A binder to this site on a Pseudomonas Mov34/MPN/PAD-1 family protein must fit a chemically mixed surface, built from helices, strands and a short stretch of loop. Aliphatic and aromatic side chains lie close to charged and polar ones. Covering the first kind releases water favorably, while covering the second costs hydration that new hydrogen bonds may or may not repay.

The target sequence is: MQYKTMMTEGGTLVILPTTLINELEKQKQLNPRDMESGGIIIGKRRSSNMEVVAITTPQLKDKRSRCRFDRKEFGHATILGQYWNQSNGEDNYLGEWHTHPEDFPTPSPTDLSTWKAMSSEHGIPLLAVIIGRVKNYYTIVSRSQFYRLKEIA

The binder, a nanobody, begins as: QVQLQESGGGLVQAGGSLRLTCALSERLPSSFTLGWFRQPPGKEREFVASLTLSSGRTHYTDSVKGRFTISRDNAENTLYLQMNSLKTEDTAVYYCAAKLFGGRFSTDSVDYWGQGTQVTVSS

All structures and changes in binding described here come from a computer model that judges predicted interfaces, and none is measured. Residues are numbered sequentially along each chain, not by an antibody scheme. Each mutant of the nanobody is made from, and compared with, the best design so far, called the template.

Ser54Val alters a CDR2 serine that rests against the target's His122 and hydrogen-bonds to it, backbone included. No effect on affinity is expected. Valine gives up the hydrogen bonds but lies against His122 and Ile124, and the binder's Pro29 reaches the target's Leu80. Nonpolar contact seems to compensate, and the template stays as it is.

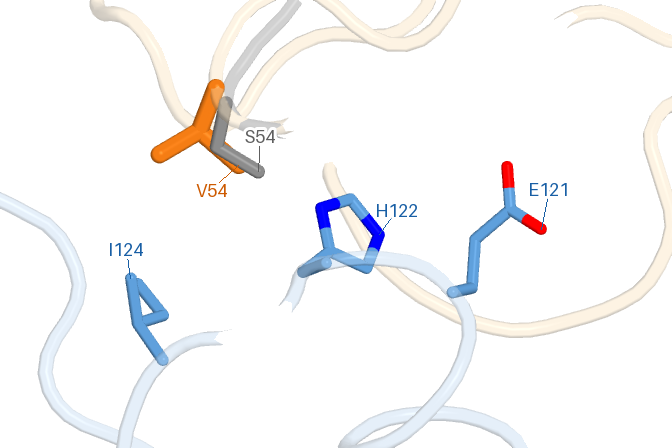
Ser54Val beside the target's Glu121, His122 and Ile124, with the old side chain gray, the new one orange and target residues blue. Here and below, any dashes link polar atoms that lie close in one sampled model; the text goes by what most predictions agree on, which may be fewer bonds.

Leu100Arg replaces a CDR3 leucine nestled among the target's Ile40, His76, Ala77, Leu80 and Tyr93. The change is predicted to make a far looser binder. The model finds no reliable way to dock this mutant, probably because a largely hydrophobic pocket cannot repay the cost of stripping water from a charged group.

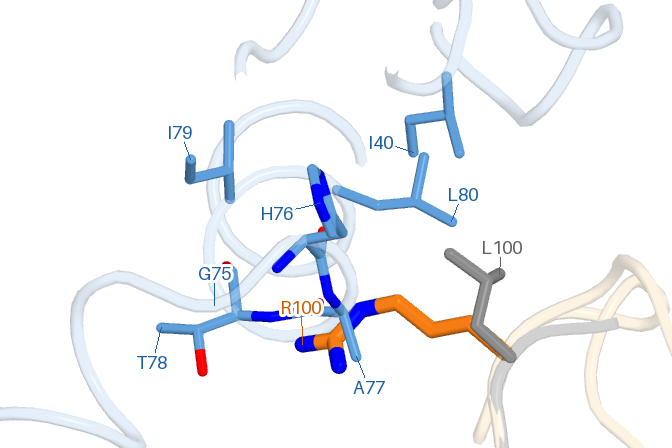
Leu100Arg laid onto the template's pose, near the target's Ile40, His76, Ala77 and Leu80.

Ser54Tyr puts an aromatic ring in place of the serine bonded to the target's His122. In silico, affinity declines relative to the template. Tyrosine lies against Gly123 and Ile124, away from His122. Valine also forfeits the hydrogen bonds but stays against the histidine, which suggests that the position suits a side chain small enough to do so.

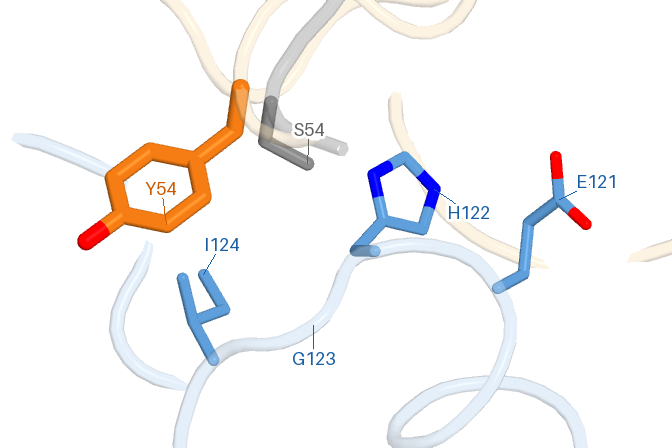
Ser54Tyr with the target's Glu121, His122, Gly123 and Ile124.

Phe32Ile changes a CDR1 residue that leans on the target's Ala77. The computed effect on binding is negative. Isoleucine makes no lasting contact, and the nanobody shifts. Among other rearrangements, its Phe101 leaves the target's Met118 and His122 for Ile40 and His76, and its Leu100 loses Ile40. The ring at position 32 may therefore help to seat CDR3.

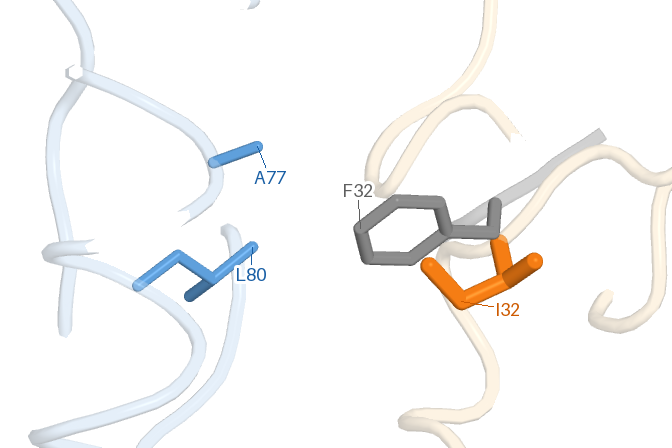
Phe32Ile near the target's Ala77 and Leu80.

Leu100Phe enlarges the leucine held by the target's Ile40, His76, Ala77, Leu80 and Tyr93. The predicted effect on affinity is detrimental. The ring keeps most of these partners but exchanges His76 for Glu73, and the binder's Asp111 moves from Ala77 to Glu73 as well. A few gains in CDR1 do not make up for it. The pocket appears to select for size and shape as well as hydrophobicity.

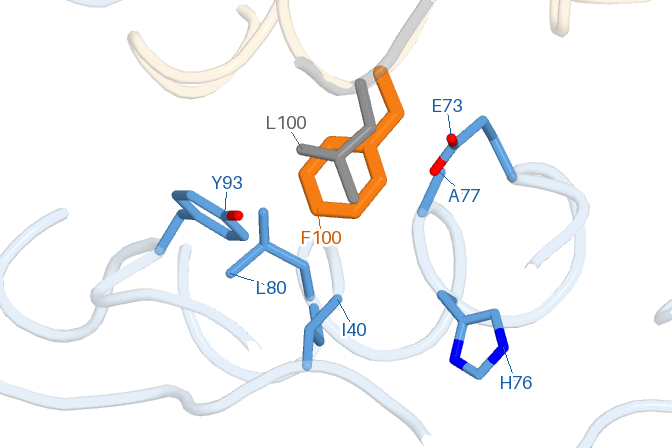
Leu100Phe among the target's Ile40, Glu73, His76, Ala77, Leu80 and Tyr93.

Arg27Thr shortens a CDR1 side chain that only grazes the target's Trp84. The modelled binder is neither tighter nor looser than the template. Threonine does settle against the indole ring, but this contact, apparently peripheral, seems to be worth little.

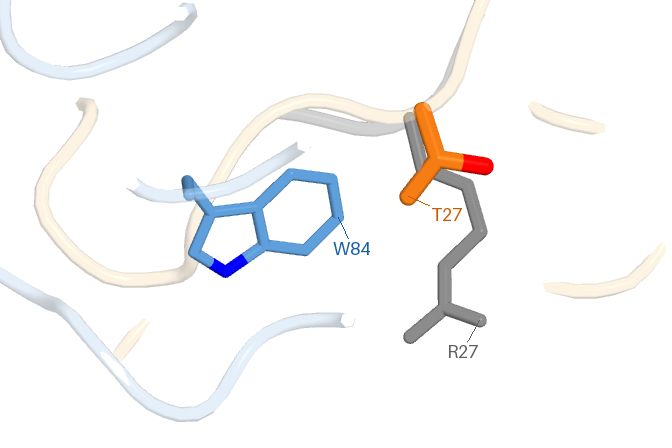
Arg27Thr beside the target's Trp84.

Arg27Met swaps the same arginine, at the edge of the target's Trp84, for a long, uncharged chain. In silico, affinity is on par with the template. Methionine brushes the tryptophan just as lightly, while the binder's Ser30 gains a hydrogen bond to the target's Asn92. The positive charge looks dispensable.

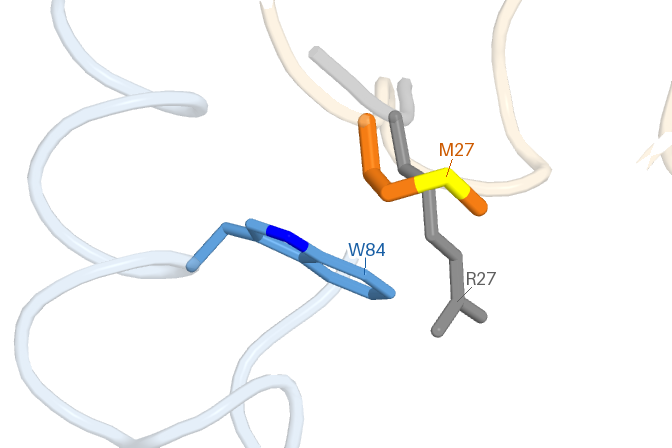
Arg27Met beside the target's Trp84.

Pro29His replaces a CDR1 proline that sits against the target's Trp84. The effect on binding is predicted to be negative. Histidine keeps Trp84, adds Leu80 and hydrogen-bonds to Asn92, yet the binder's Leu100 loses touch with the target's Ile40. The added contacts may be outweighed by poorer seating of that leucine, or by the loss of proline's restraint on the loop.

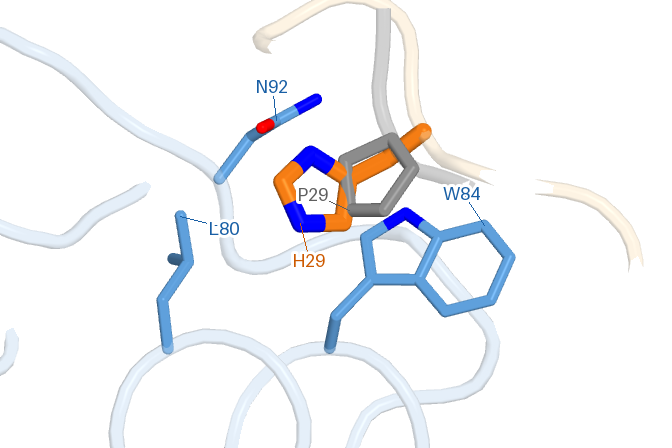
Pro29His with the target's Leu80, Trp84 and Asn92.

Tyr112Phe removes the hydroxyl from a CDR3 ring that touches the target's Ala77. The expected effect on affinity is nil. Phenylalanine preserves the contact, so in this template the ring seems to do the work.

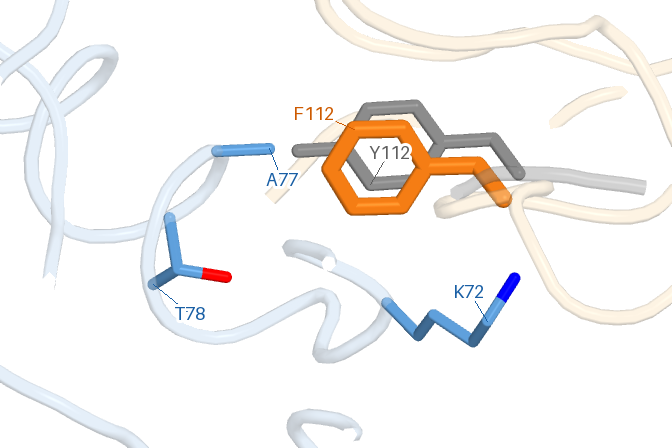
Tyr112Phe near the target's Lys72, Ala77 and Thr78.

Thr52Ser and Phe101Tyr come together. In CDR2, Thr52 touches and hydrogen-bonds to the target's Glu121; in CDR3, Phe101 lies against Met118, His122 and Leu126. The pair is predicted to leave binding neither tighter nor looser. Serine hardly reaches Glu121, and tyrosine retains only His122. The thinner contacts do not explain the level result, and the two effects cannot be separated.

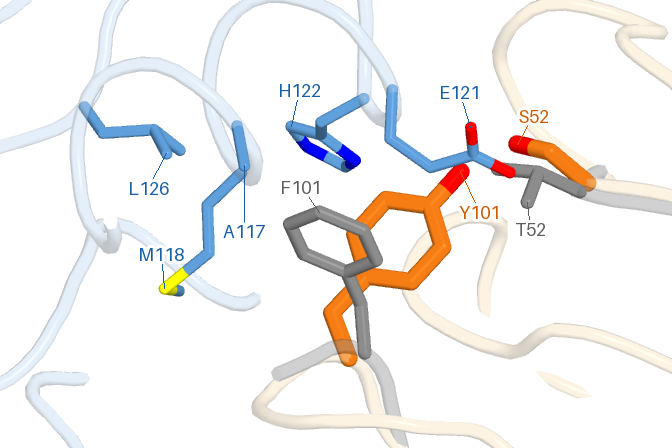
Thr52Ser and Phe101Tyr with the target's Met118, Glu121, His122 and Leu126.

Arg57Tyr changes a CDR2 arginine that lies along the target's Glu121. In silico, affinity falls below that of the template. Tyrosine still touches the glutamate, but the binder's His59 no longer hydrogen-bonds to it. The acid probably misses both that bond and a positive charge nearby.

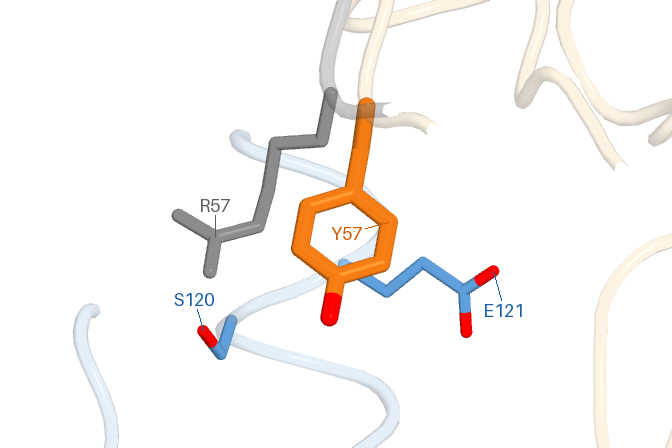
Arg57Tyr beside the target's Ser120 and Glu121.

His59Asn and Tyr112Glu jointly replace the CDR2 histidine bonded to the target's Glu121 and the CDR3 ring resting on its Ala77. Their computed effect on binding is negative. Asn59 scarcely meets Glu121 and Glu112 finds no steady partner, although the binder's Arg27 and Asp111 pick up the target's Trp84 and Glu73, respectively. Either the lost bond or the lost ring could be responsible.

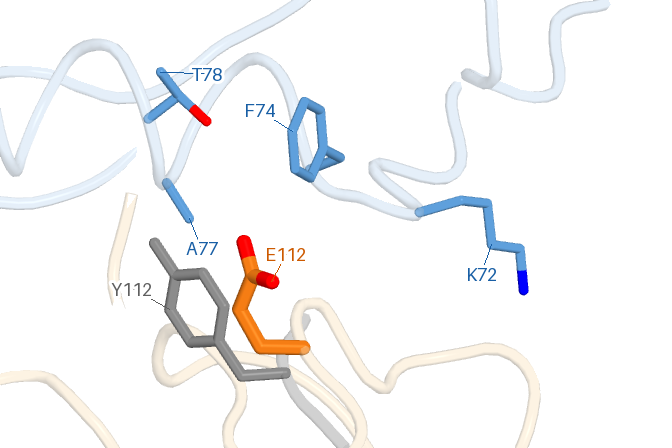
Tyr112Glu near the target's Lys72, Phe74, Ala77 and Thr78.

Arg27Asn puts a short amide where arginine skims the target's Trp84. No effect on affinity is predicted. Asparagine has no persistent contact, while the binder's Pro29 gains the target's Leu80 and its Ser30 bonds to Asn92. As with threonine and methionine, the position seems indifferent to its side chain.

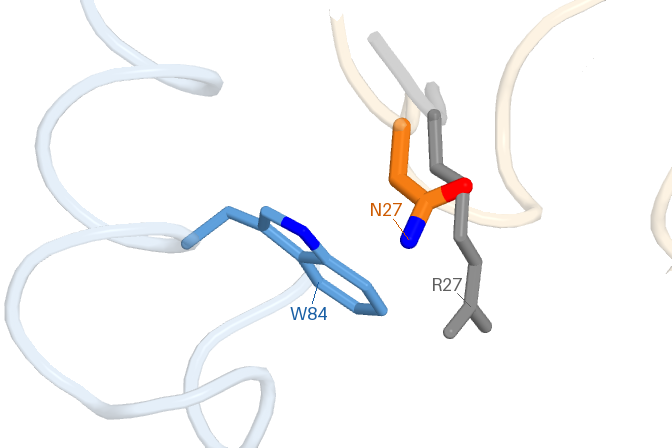
Arg27Asn near the target's Trp84.

Thr107Val trades a hydroxyl for a methyl group at a CDR3 position with no regular target contact. The model makes this mutant neither a tighter nor a looser binder. Valine also stays clear of the target, and its similar shape presumably leaves the loop undisturbed.

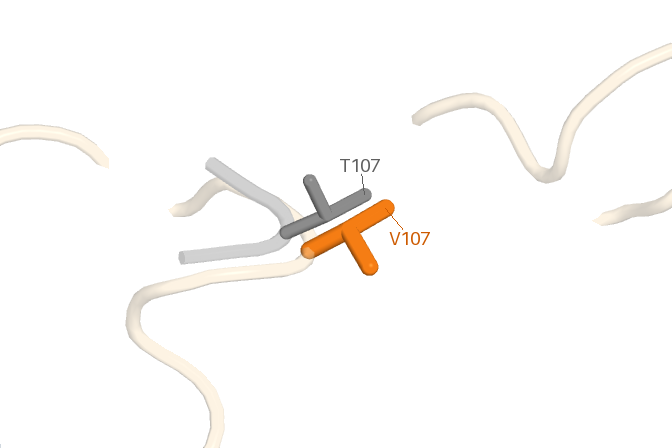
Thr107Val, with no target residue close enough to be drawn.

Gly102Leu adds a side chain to a CDR3 glycine that just reaches the target's Met118. In silico, affinity matches the template's. Leucine meets His76 and the pose shifts. The binder's Arg27, Pro29 and Ser30 gain contacts, but Ser31 loses its bond to the target's Asn92 and Leu100 loses Ile40. Gains and losses seem to cancel.

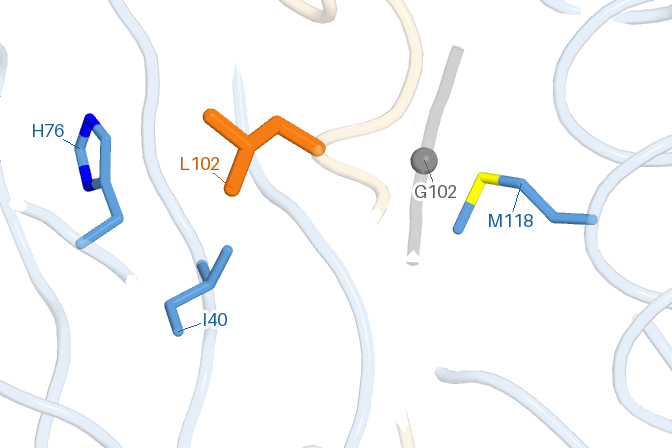
Gly102Leu with the target's Ile40, His76 and Met118.

Phe105Met changes a CDR3 residue that has no sustained contact with the target. The predicted effect on binding is positive, and this mutant becomes the template. Methionine makes no steady contact either, but the binder's Phe101 now reaches the target's Ile124, the backbone of Gly102 hydrogen-bonds to His122, and Arg27 closes on Trp84. The benefit is presumably indirect, with a more flexible side chain letting CDR3 settle differently.

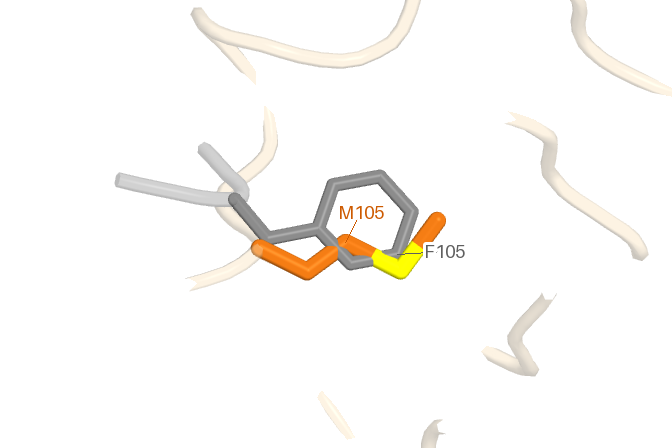
Phe105Met, with no target residue close enough to be drawn.

Phe101Met and Gly103Ile are made together in CDR3. In this template Phe101 touches the target's Tyr93, Met118, His122, Ile124 and Leu126, while Gly103 only brushes Met118. The computed effect on affinity is beneficial, and both changes are carried forward. Methionine keeps all of the ring's partners, and isoleucine covers Ala117 and Met118. Hydrogen bonds also appear from the binder's Gln1 and Tyr112 to the target's Thr78, and from its Glu26 to Asn85. A pliable chain and added hydrophobic cover plausibly suit this patch, though neither change can be credited alone.

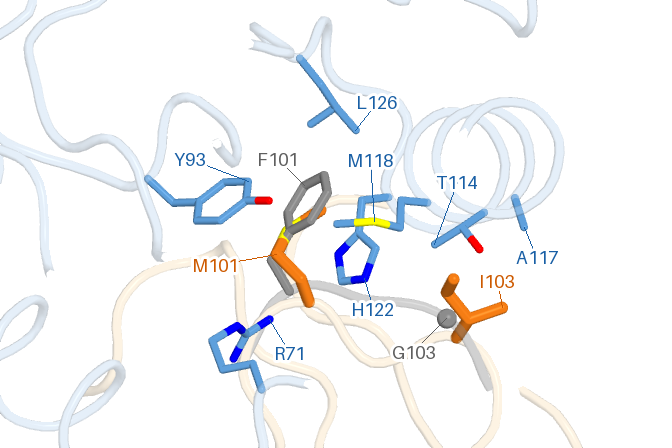
Phe101Met and Gly103Ile among the target's Tyr93, Ala117, Met118, His122 and Leu126.

Thr52Ile replaces the CDR2 threonine that hydrogen-bonds to the target's Glu121 and now touches both it and His122. The change is predicted to make a tighter binder, and it is kept. Isoleucine gives up the bond but holds both contacts. The binder's Ser54 and the backbone of Met101 gain hydrogen bonds to His122, and Ser30 gains one to Asn92, while those from Gln1 and Glu26 disappear. The hydroxyl at position 52 appears expendable, as the earlier serine mutant also hinted, and a larger nonpolar group may fit better against this helix end.

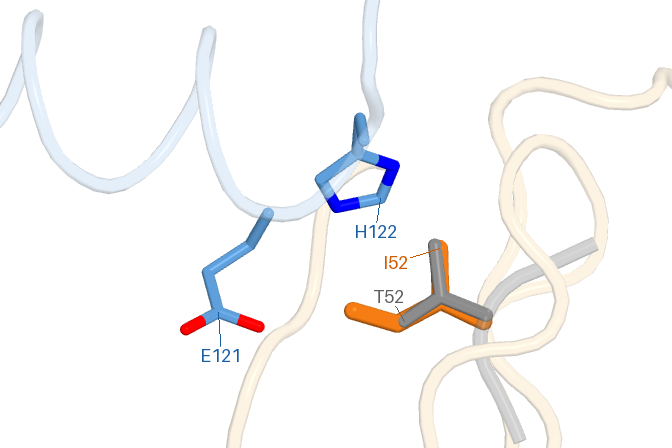
Thr52Ile against the target's Glu121 and His122.

The best design overall combines Thr52Ile, Phe101Met, Gly103Ile and Phe105Met. It is predicted to bind far better than the starting nanobody, with a confidently modelled interface.

Its sequence is: QVQLQESGGGLVQAGGSLRLTCALSERLPSSFTLGWFRQPPGKEREFVASLILSSGRTHYTDSVKGRFTISRDNAENTLYLQMNSLKTEDTAVYYCAAKLMGIRMSTDSVDYWGQGTQVTVSS

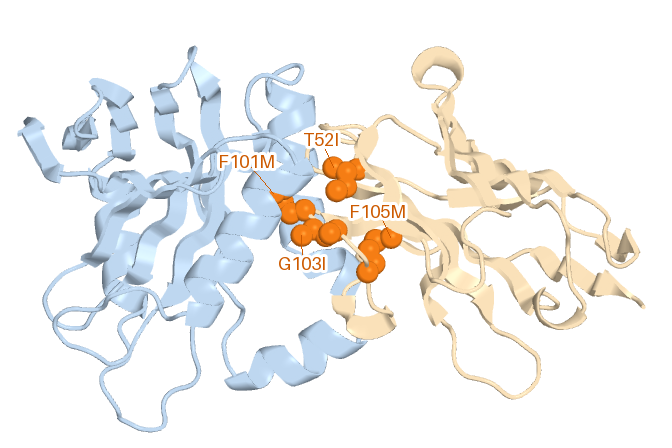
The whole final complex, with the target pale blue, the binder pale orange and the side chains that differ from the start as orange spheres.

The predictions favor a binder that places a hydrophobic CDR3 at the center of this site. Position 100 does best with leucine, against the target's Ile40, Ala77, Leu80 and Tyr93; an aromatic ring there is costly and arginine far more so. Methionine at 101, spanning the target's Tyr93, Met118, His122, Ile124 and Leu126, is favored together with isoleucine at 103, which ends up against Ala117 and Glu121. Methionine at 105 seems to help from outside the interface.

Around this center, the model prefers Phe32 to isoleucine and accepts either tyrosine or phenylalanine at 112, both positions facing the target's Ala77. It favors Pro29 by the target's Trp84, with the binder's Ser30 and Ser31 bonding to Asn92. The target's Glu121 and His122 are best served by a mixed CDR2: nonpolar isoleucine at 52, a small residue at 54, and Ser55, Arg57 and His59 as polar partners for the glutamate. Positions 27 and 107 tolerate the changes tried. The predictions argue against tyrosine at 54 or 57, histidine at 29, and giving up His59 and the ring at 112 together.